A binder at this site on a bacterial MbtH-like domain-containing protein faces a mixed surface, where oily and aromatic side chains lie among charged ones. It has to cover the former without leaving the latter short of water or polar partners.

Target sequence: MAWDDPDQRLLVVINDEEQYSIWPAYKPIPAGWRAEGMEGNKADCLAHIERVWTDMRPLSLRKTLDAVQ

Starting binder, a nanobody: QVQLQESGGGLVQPGGSLRLSCAASGLIDYILVASWYRQAPGKERELVATTSSTAKKTQYADSVKGRFTISRDNAKNTVSLQMNSLKPEDTAVYYCNLYVLGDDIARYYWGQGTQVTVSS

Folding the sequences together gives this model.
């Protein structure tokens, strides 16, 4: 599995719903995802996601709820 | 592949309490986000509660704040929803929704739902 090696270089990736994942740096990023900018080992990438992903609701849901306000 | 099993639903009187549980099994490396949604008859599915992997970031729908508490046990891959001071408007099917890192890009998984009915 790509994340079994704690020293493997990973990218933080993000989609159009502002949801986050990690991805091996050597593999092409899957369709629908883009590099977020952070990269490093698994622990650092997961810590980054915890820090920056402040609203975990999918973006489409957030837009619907905010429009009612 | 990941499978979710909800439990803890049922019939309860107004003011009562229930604890929902969601057990996840399968190829799970890390659960990035855990959420509960609910859907009442004739209504759209709505987010009830969501929490981050460390549980330091937790959000609730305004209608349940102060009454519901989401929690997670990462070692057991379980997520719970403690529901106190239940009201008839809390009647719905409750769905566990987990955002899971397995061996590929993170994906959402949904449970089958558990019925909560609040009625005198």
């Amino acid at each position: 599995m790509a994340w079994d090696d704690p020293d493997q270089r990973l990218l933080v990736v993000i989609n159009d719903e502002e949801q986050y994942s990690i991805w091996p740096a050597y593999k092409p990023i899957p369709a629908g995802w883009r590099a977020e900018g952070m990269e490093g080992n698994k622990a650092d990438c997961l810590a980054h996601i915890e820090r920056v992903w402040t609203d975990m609701r999918p973006l489409s849901l957030r837009k619907t709820l905010d429009a009612v306000q | 592949q990941v499978q979710l099993q909800e439990s803890g639903g049922g019939l309860v009187q107004p003011g009562g309490s229930l604890r929902l549980s969601c057990a996840a099994s399968g190829l799970i490396d890390y659960i990035l986000v855990a959420s509960w949604y609910r859907q009442a008859p004739g209504k759209e599915r709505e987010l009830v509660a969501t929490t981050s992997s460390t549980a330091k970031k937790t959000q609730y729908a305004d209608s349940v704040k102060g009454r519901f508490t989401i929690s997670r046990d990462n070692a057991k891959n379980t997520v719970s929803l403690q529901m106190n001071s239940l009201k008839p408007e809390d009647t719905a099917v409750y769905y566990c929704n987990l955002y899971v890192l397995g061996d590929d890009i993170a994906r959402y998984y949904w449970g089958q739902g558990t019925q909560v009915t609040v009625s005198s």

All structures and outcomes here are computed, with each effect resting on how a model rates the predicted interface. Numbering runs sequentially along each chain, without an antibody scheme. Swaps are always in the binder, and each step modifies the reference, the best design so far.

## Step 1: Positions 32 and 33

What do Leu32→Ser and Val33→Tyr do in CDR1? Together they score far below the starting design. Val33 rests against the target's Trp53 and Met56, whereas tyrosine leaves Met56 and hydrogen bonds to the target's Gln19. Position 32 makes little contact either way. A ring may fit this hydrophobic spot poorly, though losing leucine could also unsettle the loop.

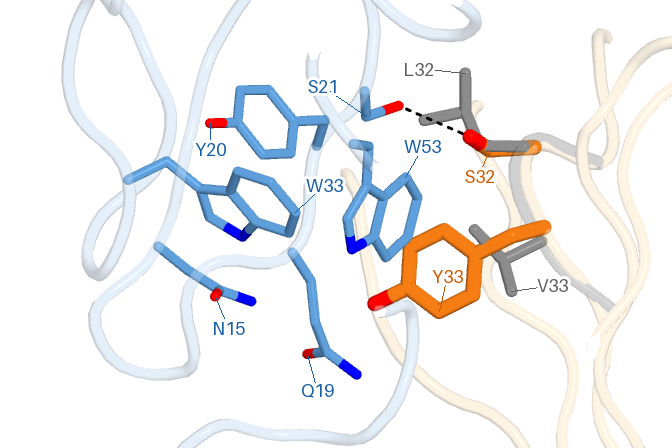
Val33→Tyr and Leu32→Ser near target Gln19, Tyr20 and Trp53, with the old binder overlaid on the new pose (old side chains gray, new orange, target blue). Dashes in these pictures mark polar contacts in a single prediction; some don't hold up in repeat predictions, and the text doesn't count them.

## Step 2: Positions 51 and 108

How does Thr51→Glu in CDR2 fare with Tyr108→Asn in CDR3? The predicted loss is large. Position 108 lets go of the target's Gln19, while position 51 still only grazes target Met56. The binder shifts, breaking the salt bridge between its Asp29 and the target's Lys42. Either swap could be responsible.

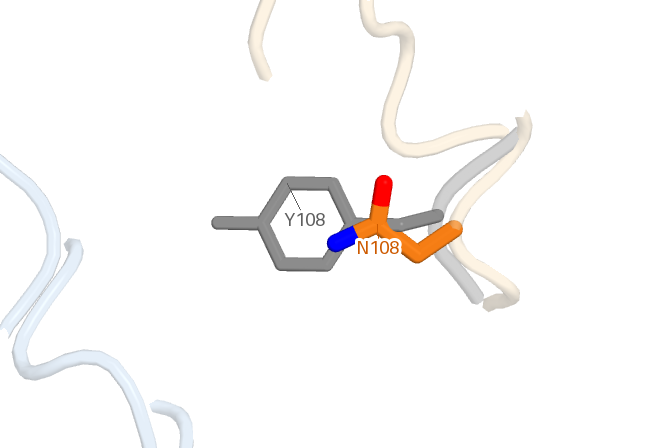
Tyr108→Asn, with the old binder overlaid on the new pose and no target residue close enough to draw.

## Step 3: Position 102

What follows from Gly102→Phe in CDR3? It is predicted to be strongly deleterious. Glycine's backbone hydrogen bonds to the target's Trp3, but phenylalanine finds no lasting contact, and the binder moves. The loop probably needs glycine's small size or unusual backbone freedom here.

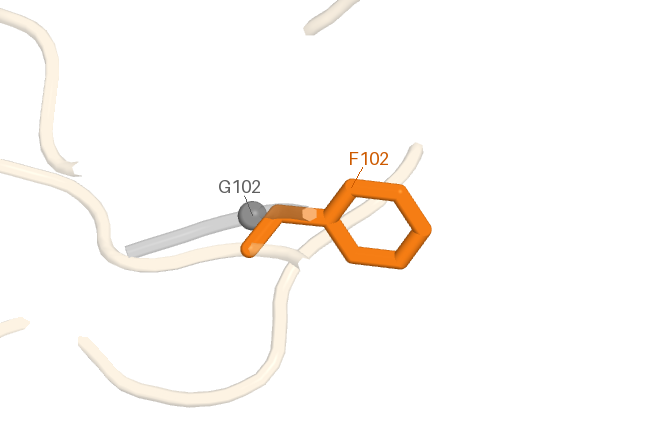
Gly102→Phe, with the old binder overlaid on the new pose and no target residue within drawing range.

## Step 4: Positions 52 and 53

What happens with Ser52→Pro and Ser53→Ala in CDR2? The pair underperforms in silico. Both serines hydrogen bond to the target's Glu50. Proline only presses against Glu50 and Met56, while alanine bonds to Glu50 through its backbone. The carboxylate may miss the hydroxyls, or proline may constrain the loop.

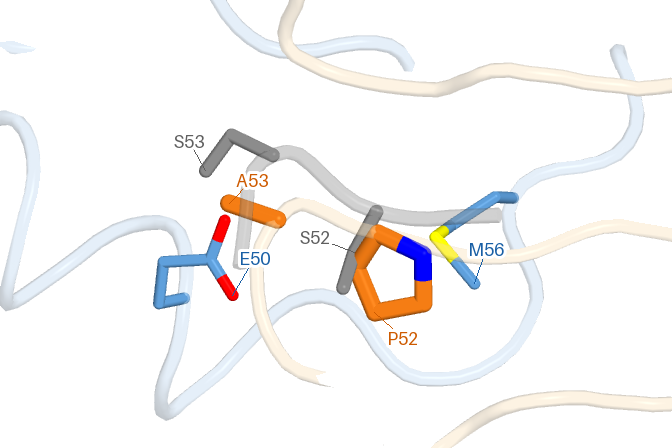
Ser52→Pro and Ser53→Ala beside target Glu50 and Met56.

## Step 5: Positions 54 and 105

Do Thr54→Ile in CDR2 and Ile105→Pro in CDR3 help or hurt? They are expected to hurt badly. The binder's Thr54 hydrogen bonds to target Glu50, but isoleucine settles against target Ser21, Leu46 and Ile49, and the binder's serines 52 and 53 also release Glu50. Pro105 stays on the target's Trp23 and Trp33. Losing the polar network is a plausible cause, though neither swap is isolated.

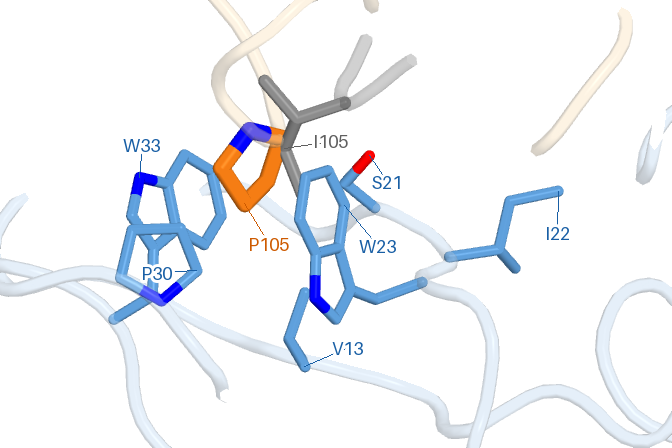
Ile105→Pro among target Val13, Ser21, Trp23, Pro30 and Trp33.

## Step 6: Positions 59 and 105

What comes of Gln59→His in CDR2 with Ile105→Trp? This variant scores below the reference. Histidine loses glutamine's hydrogen bond to the target's Asp55. Tryptophan keeps target Trp23 and Trp33 and reaches Pro30, but gives up Ser21. The added bulk apparently does not make up for what is lost.

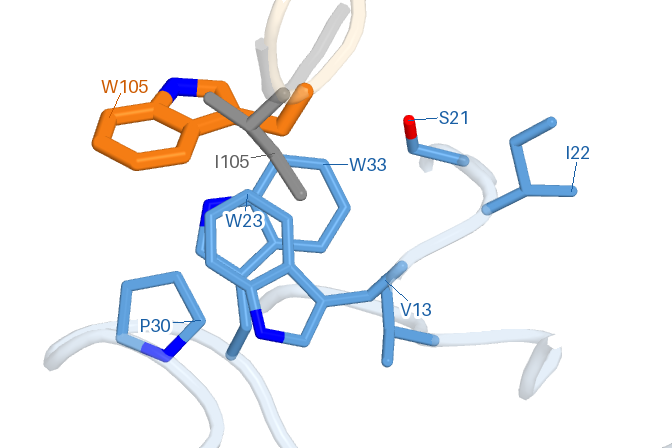
Ile105→Trp near target Ser21, Trp23, Pro30 and Trp33.

## Step 7: Position 52

How does Ser52→Asn perform? It brings a predicted gain and becomes the reference. Asparagine stays against the target's Met56, which the binder's Lys57 now also touches, but serine's hydrogen bond to target Glu50 is absent in this model. Better coverage of methionine by a still-polar loop may explain the gain.

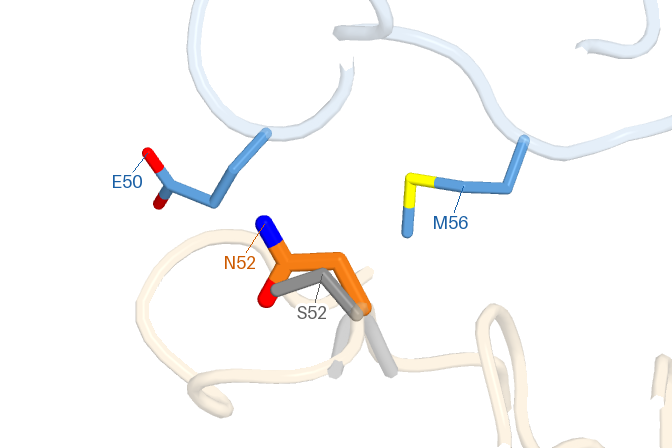
Ser52→Asn beside target Glu50 and Met56.

## Step 8: Positions 33 and 51

What is the effect of Val33→Thr with Thr51→Glu? The pair falls far below the reference, and the model cannot place the binder reliably, so there are no new contacts to read. Threonine would bring a hydroxyl to the target's hydrophobic Trp53 and Met56. Glu51 has also appeared in both this loss and step 2, so either swap is suspect.

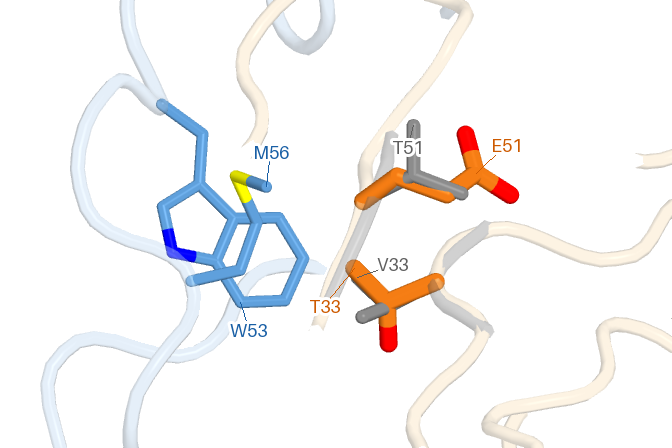
Val33→Thr and Thr51→Glu overlaid on the earlier design's pose, near target Trp53 and Met56.

## Step 9: Position 105

Does Ile105→Val make a difference? It is predicted to be deleterious. Valine touches the same target residues, Ser21, Trp23 and Trp33, although elsewhere the binder's Lys57 leaves target Met56. With one carbon fewer, valine probably fills the space by the tryptophans less completely.

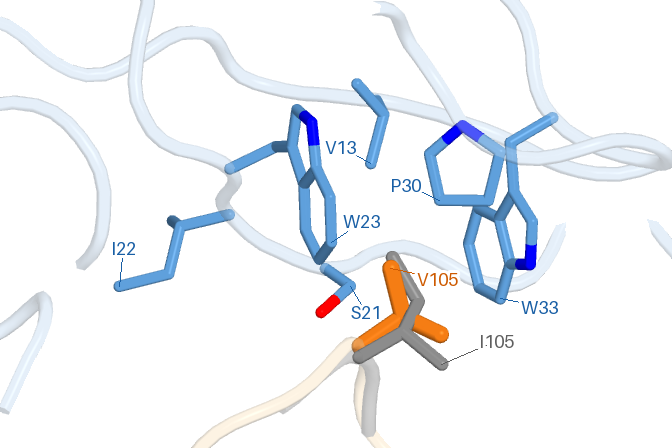
Ile105→Val near target Ser21, Trp23 and Trp33.

## Step 10: Positions 53 and 108

How do Ser53→Ala and Tyr108→Asn behave together? They outperform the reference in silico, and both are carried forward. Position 53 now only brushes target Glu50, with or without its hydroxyl. Asn108 gives up tyrosine's hydrogen bond and packing with target Gln19, while the binder's Tyr99 gains contact there.

These contacts do not clearly explain the gain. Both swaps appeared in earlier losses, which casts suspicion on their partners, Glu51 and Pro52, although the background has since changed.

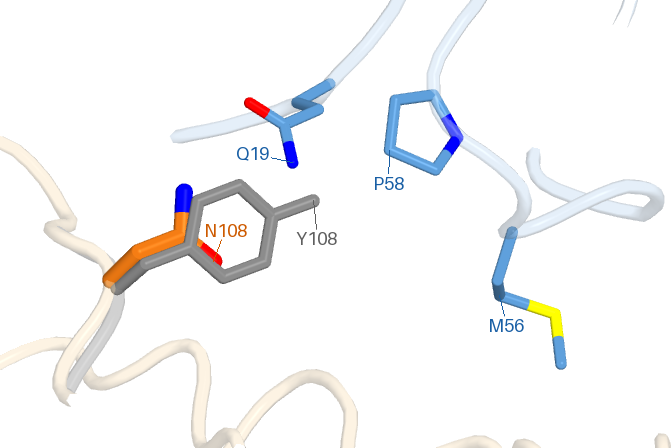
Tyr108→Asn near target Gln19, Met56 and Pro58.

## Step 11: Positions 99 and 104

What do Tyr99→His and Asp104→Gly do in CDR3? They are predicted to be beneficial and join the reference. Histidine no longer leans on the target's Tyr20, but keeps the hydrogen bond to its backbone and the contacts with Gln19 and Trp53. Position 104 stays peripheral. The binder's Ala106 now nestles against target Ser21, and Asn108 hydrogen bonds to target Gln19. A smaller ring, a more flexible loop or both may let CDR3 settle better.

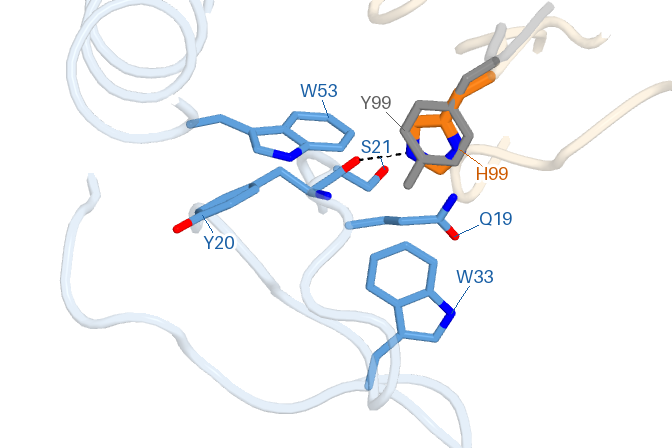
Tyr99→His near target Gln19, Tyr20 and Trp53.

## Step 12: Position 105

Where does Ile105→Lys lead? It leads to a large predicted loss. Isoleucine sits against the target's Ser21, Trp23, Pro30 and Trp33, whereas lysine only skims Trp23. The binder's Asp29 salt bridge also breaks, as does a hydrogen bond that Asn52 by now makes to target Glu50. Burying a charge is costly, which probably keeps lysine out of this patch.

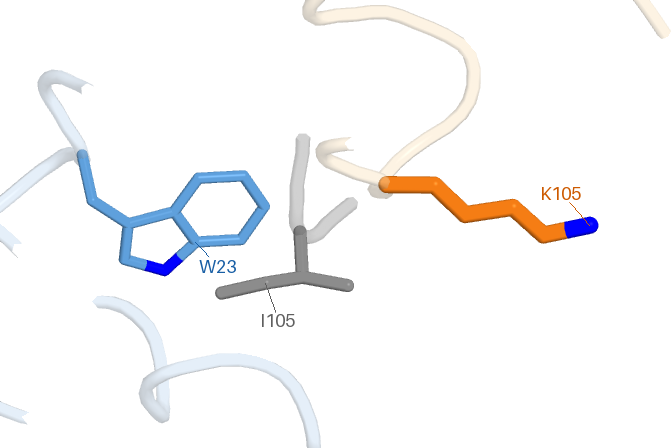
Ile105→Lys near target Trp23, with the old binder overlaid on the new pose.

## Step 13: Positions 29 and 105

What if Asp29→Trp in CDR1 accompanies Ile105→Lys? The combination scores far below the reference. Trp29 trades the salt bridge for packing against the target's Trp3, Ile22 and Lys42, and bonds to the Trp3 backbone. The binder's Leu101 and Gly102 lose Trp3, and Lys105 again hardly engages. Since lysine alone gives a large loss, tryptophan's own effect is unclear.

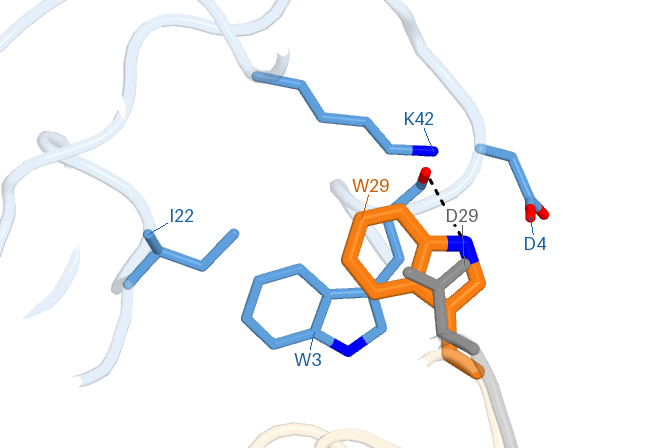
Asp29→Trp near target Trp3, Ile22 and Lys42.

## Step 14: Positions 32 and 102

How do Leu32→Ile and Gly102→Trp compare with the reference? They underperform it severely in silico, with no trustworthy binding arrangement. In the reference, Leu32 only fringes the target, while Gly102 bonds to target Trp3. A bulky ring at 102 is the likelier problem given step 3, but isoleucine may contribute.

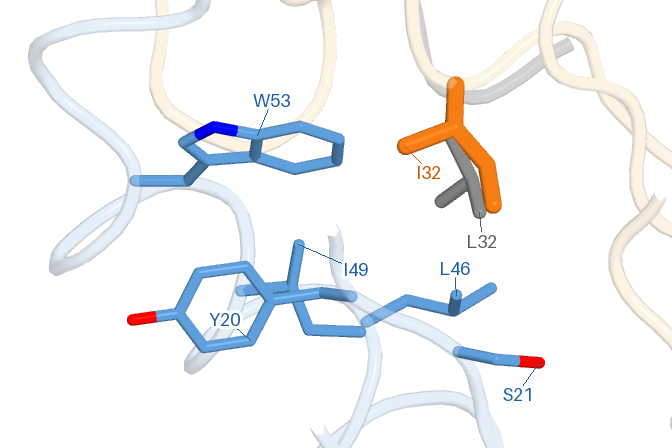
Leu32→Ile overlaid on the earlier design's pose, near target Tyr20, Leu46, Ile49 and Trp53.

## Step 15: Positions 58 and 102

What results from Thr58→Val in CDR2 with Gly102→Arg? A heavy loss is predicted. Position 58 remains marginal, and arginine loses glycine's bond to target Trp3 without finding another partner. The binder's Asp29 leaves target Lys42 and ends up near the like-charged Asp4. Aromatic and charged replacements at 102 have both fared poorly, again suggesting a need for glycine.

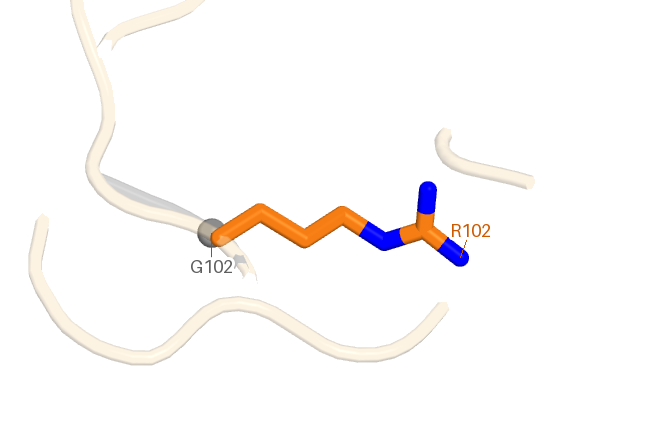
Gly102→Arg, with no target residue near enough to be shown.

## Step 16: Positions 29 and 50

What about Asp29→Glu with Thr50→Gly in CDR2? The pair is expected to hurt. Glutamate retains the contact with target Trp3 and the salt bridge to Lys42, while glycine gives up threonine's packing on target Met56. Uncovering methionine is the more visible cost, though glutamate's extra flexibility could also matter.

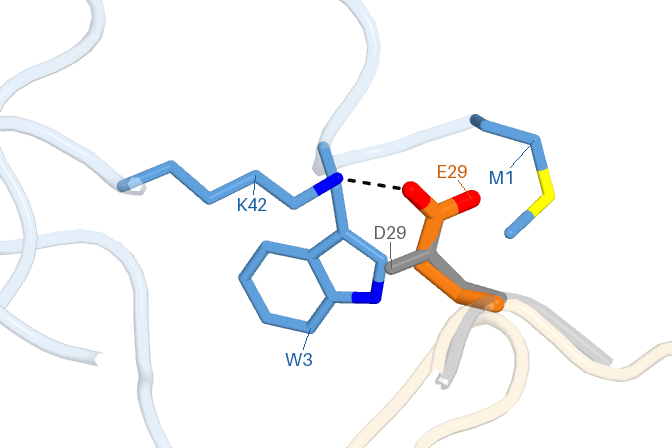
Asp29→Glu near target Met1, Trp3 and Lys42.

## What the target wants

The best design comes from step 11 and carries Ser52→Asn, Ser53→Ala, Tyr99→His, Asp104→Gly and Tyr108→Asn. It scores far above the start, with a confidently predicted interface.

Final sequence: QVQLQESGGGLVQPGGSLRLSCAASGLIDYILVASWYRQAPGKERELVATTNATAKKTQYADSVKGRFTISRDNAKNTVSLQMNSLKPEDTAVYYCNLHVLGDGIARNYWGQGTQVTVSS

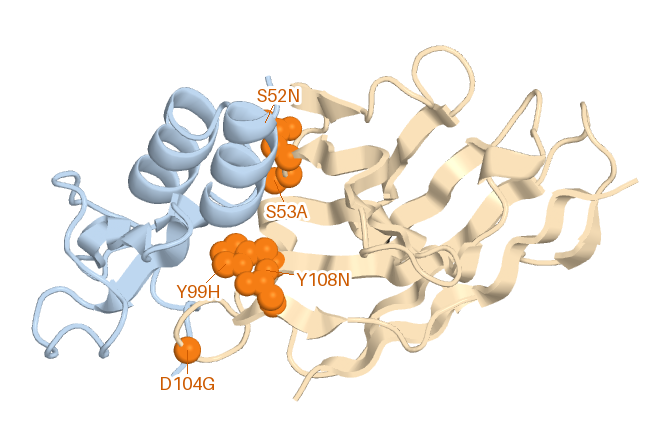
The final complex, with the target pale blue, the binder pale orange and side chains that differ from the start as orange spheres.

In CDR3, the predictions favor isoleucine at 105 against the target's Trp23, Pro30 and Trp33, and glycine at 102 for the backbone bond to Trp3. Single swaps support both preferences. The favored design also places compact polar residues, His99 and Asn108, by target Gln19, with His99 and Ala106 hydrogen bonding along the strand at Tyr20 and Ser21.

In CDR1 and CDR2, the predictions favor covering target Met56 with Val33, Thr50 and Asn52. Polar partners surround it: Asn52 and Thr54 for target Glu50, and Gln59 for target Asp55. An acid at 29 pairs with target Lys42. Apart from Asn52, these choices rest on contacts and paired swaps, so they are less certain.

The predictions argue most clearly against bulk at 102 and against lysine or the smaller valine at 105. More tentatively, they disfavor glutamate at 51, an aromatic or polar residue at 33, and stripping away the hydrogen bonds to target Glu50.